Biochemist: The target is the head decoration protein from Negativicutes, possibly a single domain of it, and the binder is a nanobody. Both chains are numbered sequentially from the first residue shown.

Target: MAELVQNVSSQNFDGLIGGTYPHLLTAGVTIVAGAGALKRGTVLGKVSASGKYTTADSSKTDGSQTGCAILINDVDASGEDDVVTEAYVAGMFNADKLIFGSSDTRAKQEDNLVLHNIYLTANH

Starting nanobody, the first reference: EVQLVESGGGLVQAGESLRLSCAASGSISNAFLQGWYRQPPGKQREGVAAILDDGKIHYAESVKGRFAISKANAKNTVYLQMNSLRPEDTAVYYCKVFDQYQQYWGQGTQVTVSS

Here is the predicted structure of the unmutated complex.
């Protein structure tokens, strides 16, 4: 019981978290049914009409073209049901550990993420 | 606590320019982010432009090439130069400063672009 409460230091086991500033903030999100199997570190966009999240795709016009959150845990939203989970909505992240949709890149999404308080490690 | 006051908004014709200013009550030279956000009528607030503490500048796709963000640390002021204005740029424009722990927002300035 006490170990579960005190294991928060393990959140950066894969190097996704790029720094301590700004502080990480999380929020509950609903992943839309049919979004597929998504991995931790996936850049999420919000569908404006439903308020539900899917992989950000800069070619869209439904609101999900704008990356605004980072998936915390692997989820399988490939079925007919929505999946309730958590996402990072602010913080500093290692850009090399982010997962972009197949038609997206860091370059296409970085401005969106920064404007949503999601900052990326310094570019070389 | 930092207080932010925007100025420079107004009513202009499409194609014209405006320059917004955001005066801070204290030093903003150490701010992590200084930026501009806007809330169009009936829509949620959206990001426009930001300067980070490493000097990198970020713009929303809809304003790239038309808007330019800058700052004058000696004056504790952030600027937004808005050129080639369009009716869809109509919004309340808010200044934001983020010092790594707290976000500070101005009260906003109205920009209205008529066709």

Every structure and every binding effect we discuss here is computed; nothing has been measured. Take Y101->E first, in CDR3. Would this variant bind the target less well than the reference?

Structural biologist: No, it is predicted to bind better, so E101 is carried forward into the reference. In the starting model, Y101 lies against the target's loop residue Y21 and also hydrogen-bonds to it. E101 keeps the packing but loses that hydrogen bond. The listed contacts therefore don't explain the gain. What they do show is that an acidic side chain can be accommodated beside this loop.

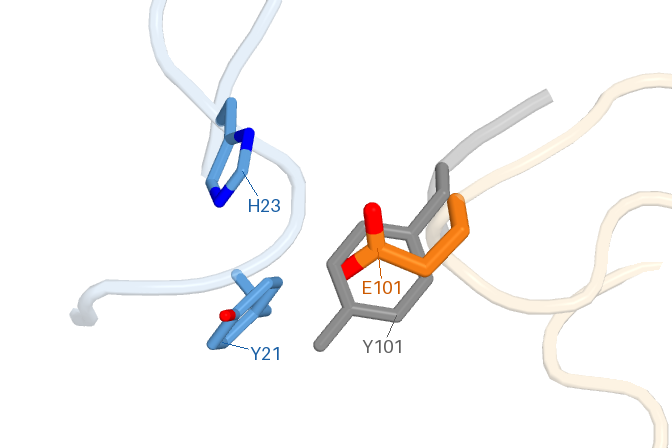
Y101->E with target residues Y21 and H23; the old side chain is gray, the new one orange and the target's residues blue. The close-ups each come from a single predicted structure, whose polar contacts are dashed; a bond that most other predictions lack is treated as absent in the text.

Biochemist: Next is L33->Y, in CDR1. Does this variant bind the target less well than the reference, which now carries E101?

Structural biologist: Yes, far less well, according to the prediction, and the reference keeps L33. The leucine packs against Y119, on one of the target's strands. The new tyrosine still packs there, so the loss doesn't come from a missing contact. A likely reason is size and polarity: tyrosine brings a larger ring and a hydroxyl to a spot that a compact, greasy side chain filled.

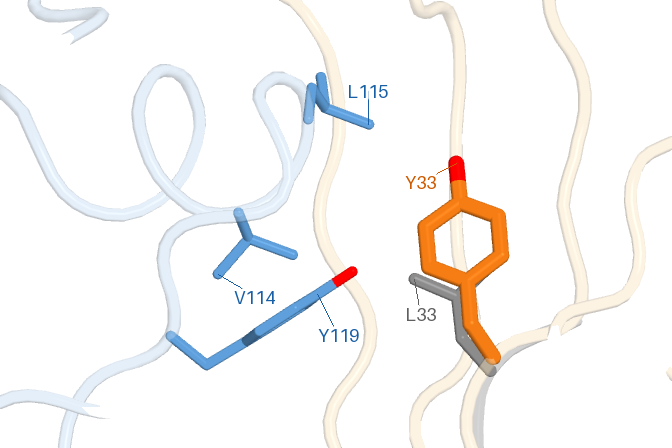
L33->Y with target residues V114, L115 and Y119.

Biochemist: Back to CDR3, then, for Q100->E. Could it give the binder a tighter hold on the target?

Structural biologist: No, the predicted hold stays about the same, and Q100 remains in the reference. Q100 packs against the target's Y21, while E100 hardly meets it. Since losing that packing carries no clear predicted cost, the side chain at 100 probably contributes little to binding in this setting.

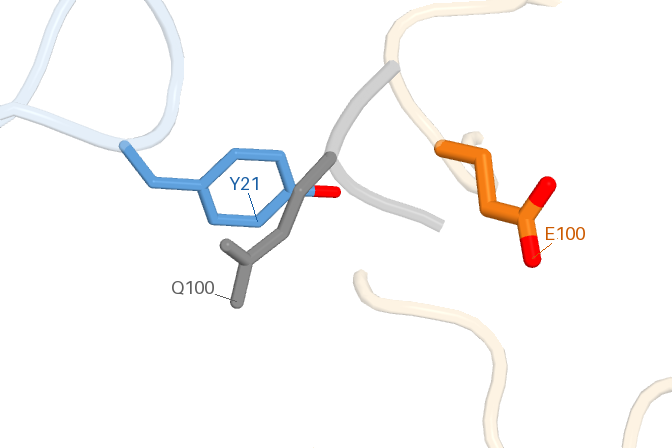
Q100->E with target residue Y21.

Biochemist: Two positions earlier in the same loop is F98. Classify the effect of F98->L on binding to the target as increased, decreased or unchanged.

Structural biologist: Increased, by prediction, so L98 joins E101 in the reference. F98 packs on the target's P22 and Y119; L98 keeps only P22. The neighbors change as well. The binder's F32 now packs on Y21, the backbone of Q100 hydrogen-bonds to Y21, and E101 hydrogen-bonds to H23, although the Q100 side chain gives up its packing on Y21. My inference is that the smaller leucine leaves room for these neighbors to settle against the target's loop.

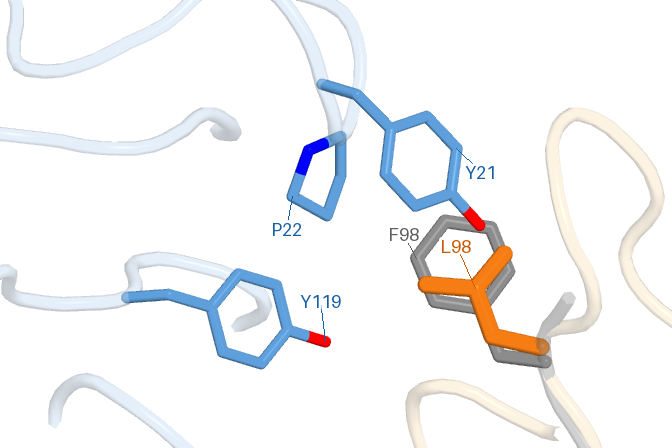
F98->L with target residues Y21, P22 and Y119.

Biochemist: Now CDR2, and H58->W. Would this variant bind the target less well than the reference with L98 and E101?

Structural biologist: Yes, far less well, as modelled, and H58 stays. The histidine packs among E110, D111 and V114 on a target helix and hydrogen-bonds to D111. With tryptophan, the model offers no dependable placement of the residue, so there are no new contacts to interpret. A plausible reason is that a large, mostly hydrophobic side chain is a poor substitute for a smaller polar one beside two acidic residues.

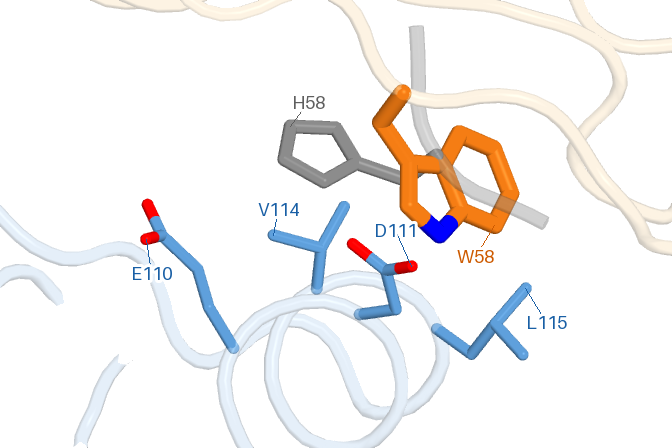
H58->W with target residues E110, D111, V114 and L115.

Biochemist: D99 in CDR3 is next. Does the D99->Q variant bind the target less well than the reference?

Structural biologist: No, it is predicted to bind about as well, and the reference keeps D99. Both the aspartate and the glutamine only graze the target's Y21. Nearby, the backbone hydrogen bond to Y21 passes from Q100 to E101. One such bond replaces another, which fits the level outcome, and the negative charge at 99 doesn't appear to be needed.

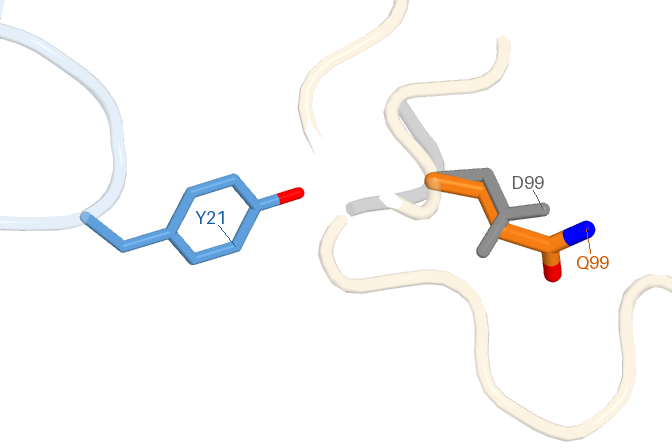
D99->Q with target residue Y21.

Biochemist: And D99->N, which also removes the charge but stays closer to aspartate in size? Could that give the binder a tighter hold on the target?

Structural biologist: No, the hold is expected to stay similar, and D99 remains. Asparagine makes the same slight contact with Y21 as aspartate does. With so little touching the target here, a change of charge at nearly constant size has little to act on.

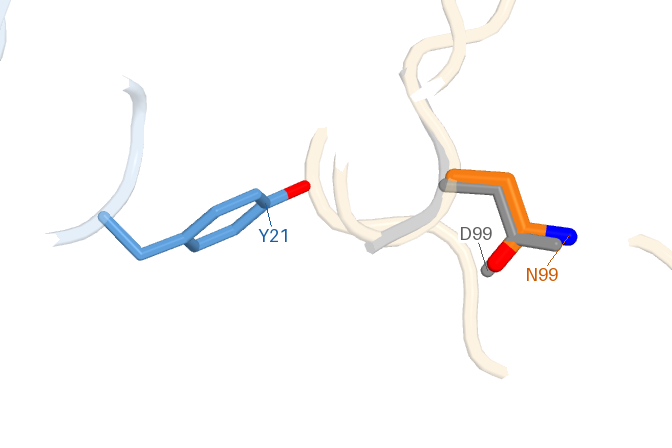
D99->N with target residue Y21.

Biochemist: Let's return to CDR2 for L52->T. Classify its effect on binding to the target as increased, decreased or unchanged.

Structural biologist: Decreased, in the prediction, so L52 stays. The leucine packs on V114 of the helix and on Y119 of the strand. T52 merely brushes both, and L98 also loses its packing on P22. Threonine is smaller and more polar, so it probably can't supply the hydrophobic contact that leucine makes with these two residues.

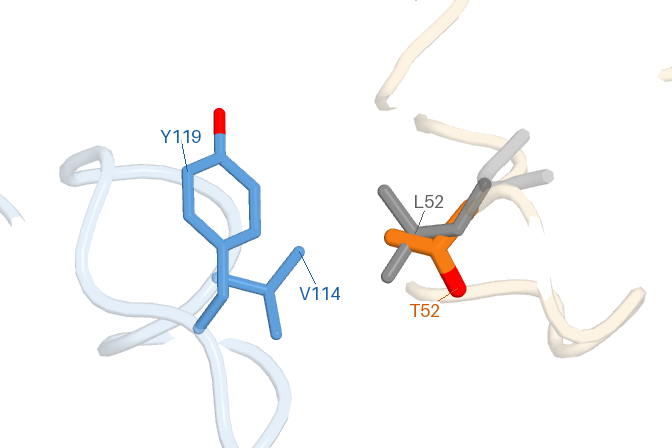
L52->T with target residues V114 and Y119.

Biochemist: Here is a double variant: F32->V in CDR1 together with D99->W in CDR3. Would it bind the target less well than the reference?

Structural biologist: Yes, far less well, by prediction, and neither mutation is kept. F32 packs on four target residues: Y21, P22, M92 and Y119. V32 has no lasting contact with the target, and neither does W99. The hydrogen bond from E101 to H23 disappears too. Losing the broad aromatic surface of F32 is a likely contributor, but the mutations were made together, so the damage can't be assigned to either one.

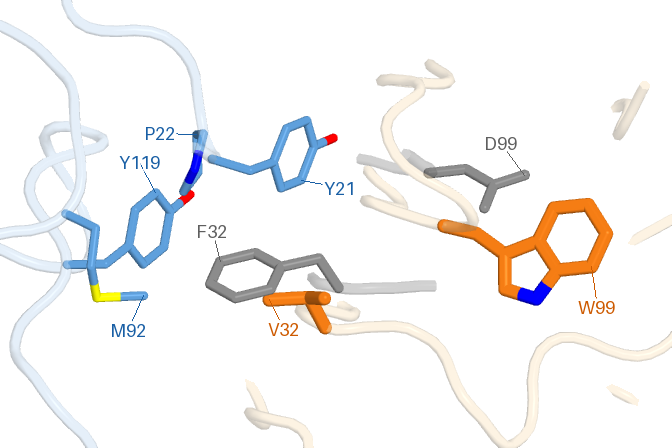
F32->V and D99->W with target residues Y21, P22, M92 and Y119.

Biochemist: What about a subtler change, L98->I in CDR3? Does that variant bind the target less well than the reference?

Structural biologist: No, just as well, as far as the prediction can tell, and the reference keeps L98. The isoleucine gives up the packing on P22 and only skims Y21 and Y119, while the backbone of E101 gains a hydrogen bond to Y21. That gain may offset the lost packing. Leucine and isoleucine are also close in size and greasiness.

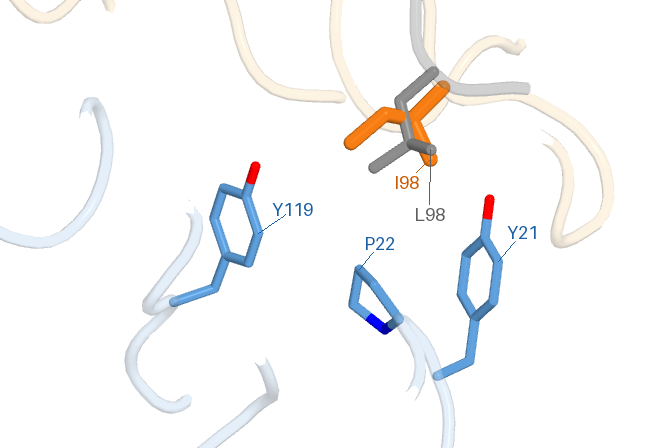
L98->I with target residues Y21, P22 and Y119.

Biochemist: Another pair: I57->K in CDR2 and Q100->G in CDR3. Could these give the binder a tighter hold on the target?

Structural biologist: Yes, a tighter hold is predicted, and both mutations enter the reference alongside L98 and E101. I57 only grazes D111, and K57 has no lasting contact. At 100, the hydrogen bond to Y21 comes from the backbone, and it survives the change to glycine, which has no side chain to lose it with. The contacts account for the tolerance at 100 but not for the improvement, and the credit can't be divided between the two mutations.

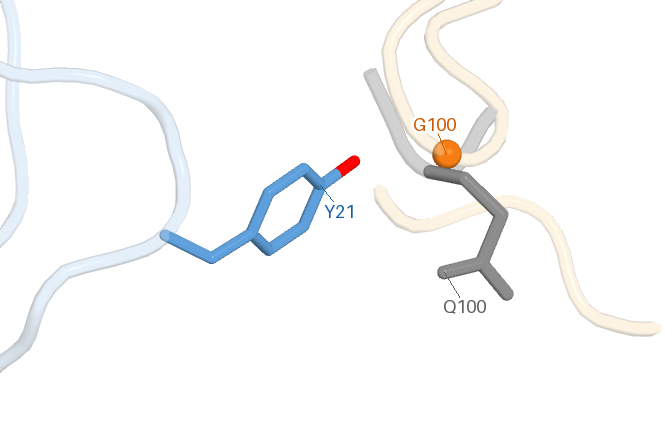
Q100->G with target residue Y21.

Biochemist: Now K96->R and L98->Y, both in CDR3. Classify their joint effect on binding to the target as increased, decreased or unchanged.

Structural biologist: Decreased, by prediction, so K96 and L98 stay. R96 preserves the hydrogen bond to N117 in the target's loop. Y98 holds on to P22 and adds packing on Y119. The backbone hydrogen bond to Y21 moves from G100 to D99. On paper nothing is lost, so the contacts don't explain the drop. The bulk of tyrosine at 98 is one suspect, but this pair can't clear the arginine.

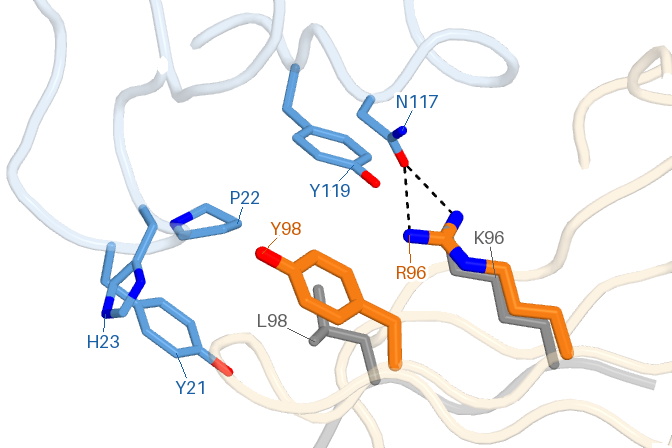
L98->Y and K96->R with target residues Y21, P22, H23, N117 and Y119.

Biochemist: Then L98->F by itself, which puts the original phenylalanine back into the newer background. Would that variant bind the target less well than the reference?

Structural biologist: Yes, far less well, the prediction says, so L98 remains. F98 packs on both P22 and Y119, and the backbone hydrogen bond to Y21 again shifts from G100 to D99. Meanwhile F32 loses its packing on M92. The inference is that an aromatic ring at 98 is too bulky here and disturbs its neighbor F32, which costs more than the extra touch on Y119 returns.

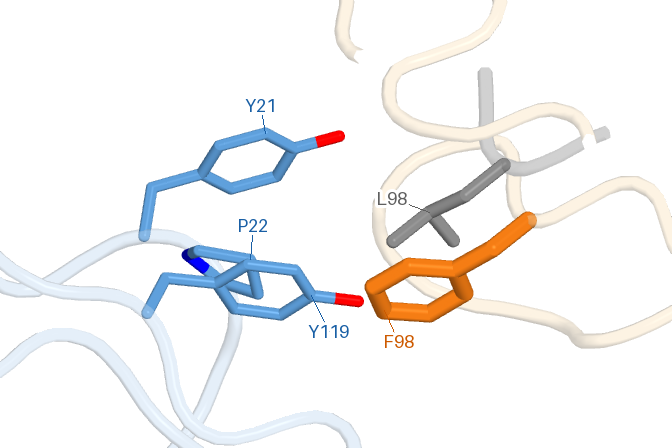
L98->F with target residues Y21, P22 and Y119.

Biochemist: Over to the end of CDR2, for Y59->F. Does this variant bind the target less well than the reference?

Structural biologist: No, about as well, as computed, and Y59 is retained. Tyrosine and phenylalanine make the same faint contact with D111 and L115 on the helix. The only chemical difference is the hydroxyl, which seems to add little to binding.

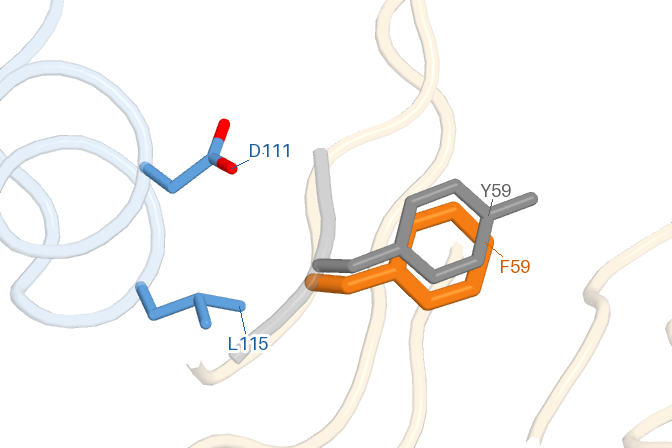
Y59->F with target residues D111 and L115.

Biochemist: Y59->M removes the ring as well. Could that give the binder a tighter hold on the target?

Structural biologist: No, the predicted hold is similar, and Y59 stays. M59 skims D111 and L115 just as the tyrosine does. Aromaticity doesn't seem to be required at a position that meets the target so lightly.

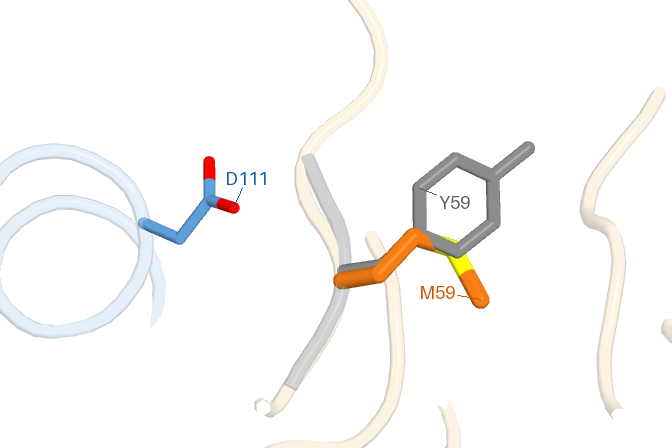
Y59->M with target residue D111.

Biochemist: One more pair: F32->Y in CDR1 with L52->F in CDR2. Classify the effect on binding to the target as increased, decreased or unchanged.

Structural biologist: Decreased, and by a large margin in the prediction, so F32 and L52 stay. Y32 leaves Y21, P22 and Y119, keeps M92, and both packs on and hydrogen-bonds to H124 at the end of the target chain. F52 keeps V114 and Y119 and adds H124. Around them, K96 and E101 gain hydrogen bonds to Y119 and Y21, and L98 trades P22 for Y119. Y37 loses its hydrogen bond to the backbone of L115, and G100 loses its own to Y21. The added size and polarity may have shifted the whole interface, but the pair doesn't show which mutation is responsible.

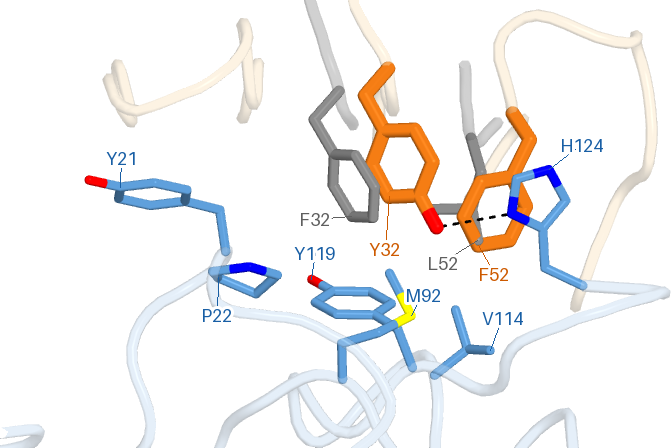
F32->Y and L52->F with target residues Y21, P22, M92, V114, Y119 and H124.

Biochemist: So which design finishes as the best?

Structural biologist: The reference carrying K57, L98, G100 and E101, which is predicted to bind far better than the starting nanobody.

Final design: EVQLVESGGGLVQAGESLRLSCAASGSISNAFLQGWYRQPPGKQREGVAAILDDGKKHYAESVKGRFAISKANAKNTVYLQMNSLRPEDTAVYYCKVLDGEQQYWGQGTQVTVSS

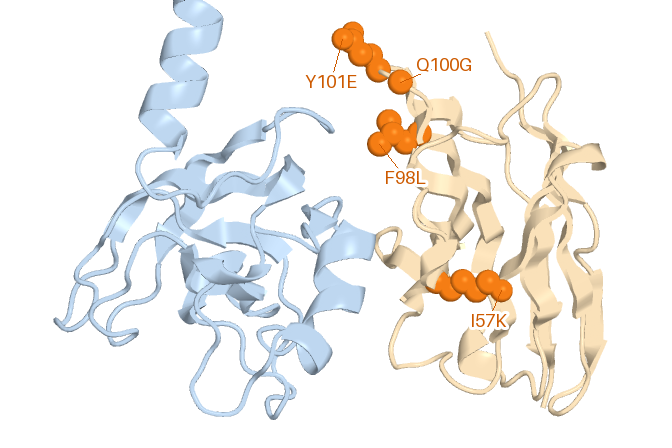
The whole final complex, with the target pale blue, the binder pale orange and the side chains that differ from the start shown as orange spheres.

Biochemist: What does this target want from a binder, then?

Structural biologist: The predictions favor a compact hydrophobic core. L33 and L52 sit against Y119, with L52 also reaching V114. Tyrosine at 33 and threonine at 52 both look worse. F32 spans Y21, P22, M92 and Y119, and the predictions favor keeping it, though both of its replacements were tested alongside another mutation.

Biochemist: And around that core?

Structural biologist: Facing the acidic helix, they favor a polar residue at 58 that can hydrogen-bond to D111, as histidine does, and not a bulky tryptophan. K64 forms a salt bridge with D111, and Y37 hydrogen-bonds to the backbone of L115. Neither was varied, so their importance is inferred from the model alone. K96 hydrogen-bonds to N117; arginine can do the same, but it was tried only with L98->Y.

Biochemist: What about the rest of CDR3?

Structural biologist: At 98, a mid-sized aliphatic side chain is favored. Leucine and isoleucine rank alike, while phenylalanine is worse even though it touches more of the target. At 101, glutamate beats tyrosine, for reasons the contacts leave open. At 100, the backbone's bond to Y21 seems to matter more than the side chain. Positions 59 and 99 tolerate the modest changes tried singly, so they offer little leverage. Above all, avoid adding bulk close to the core: an extra contact there doesn't ensure a better predicted binder.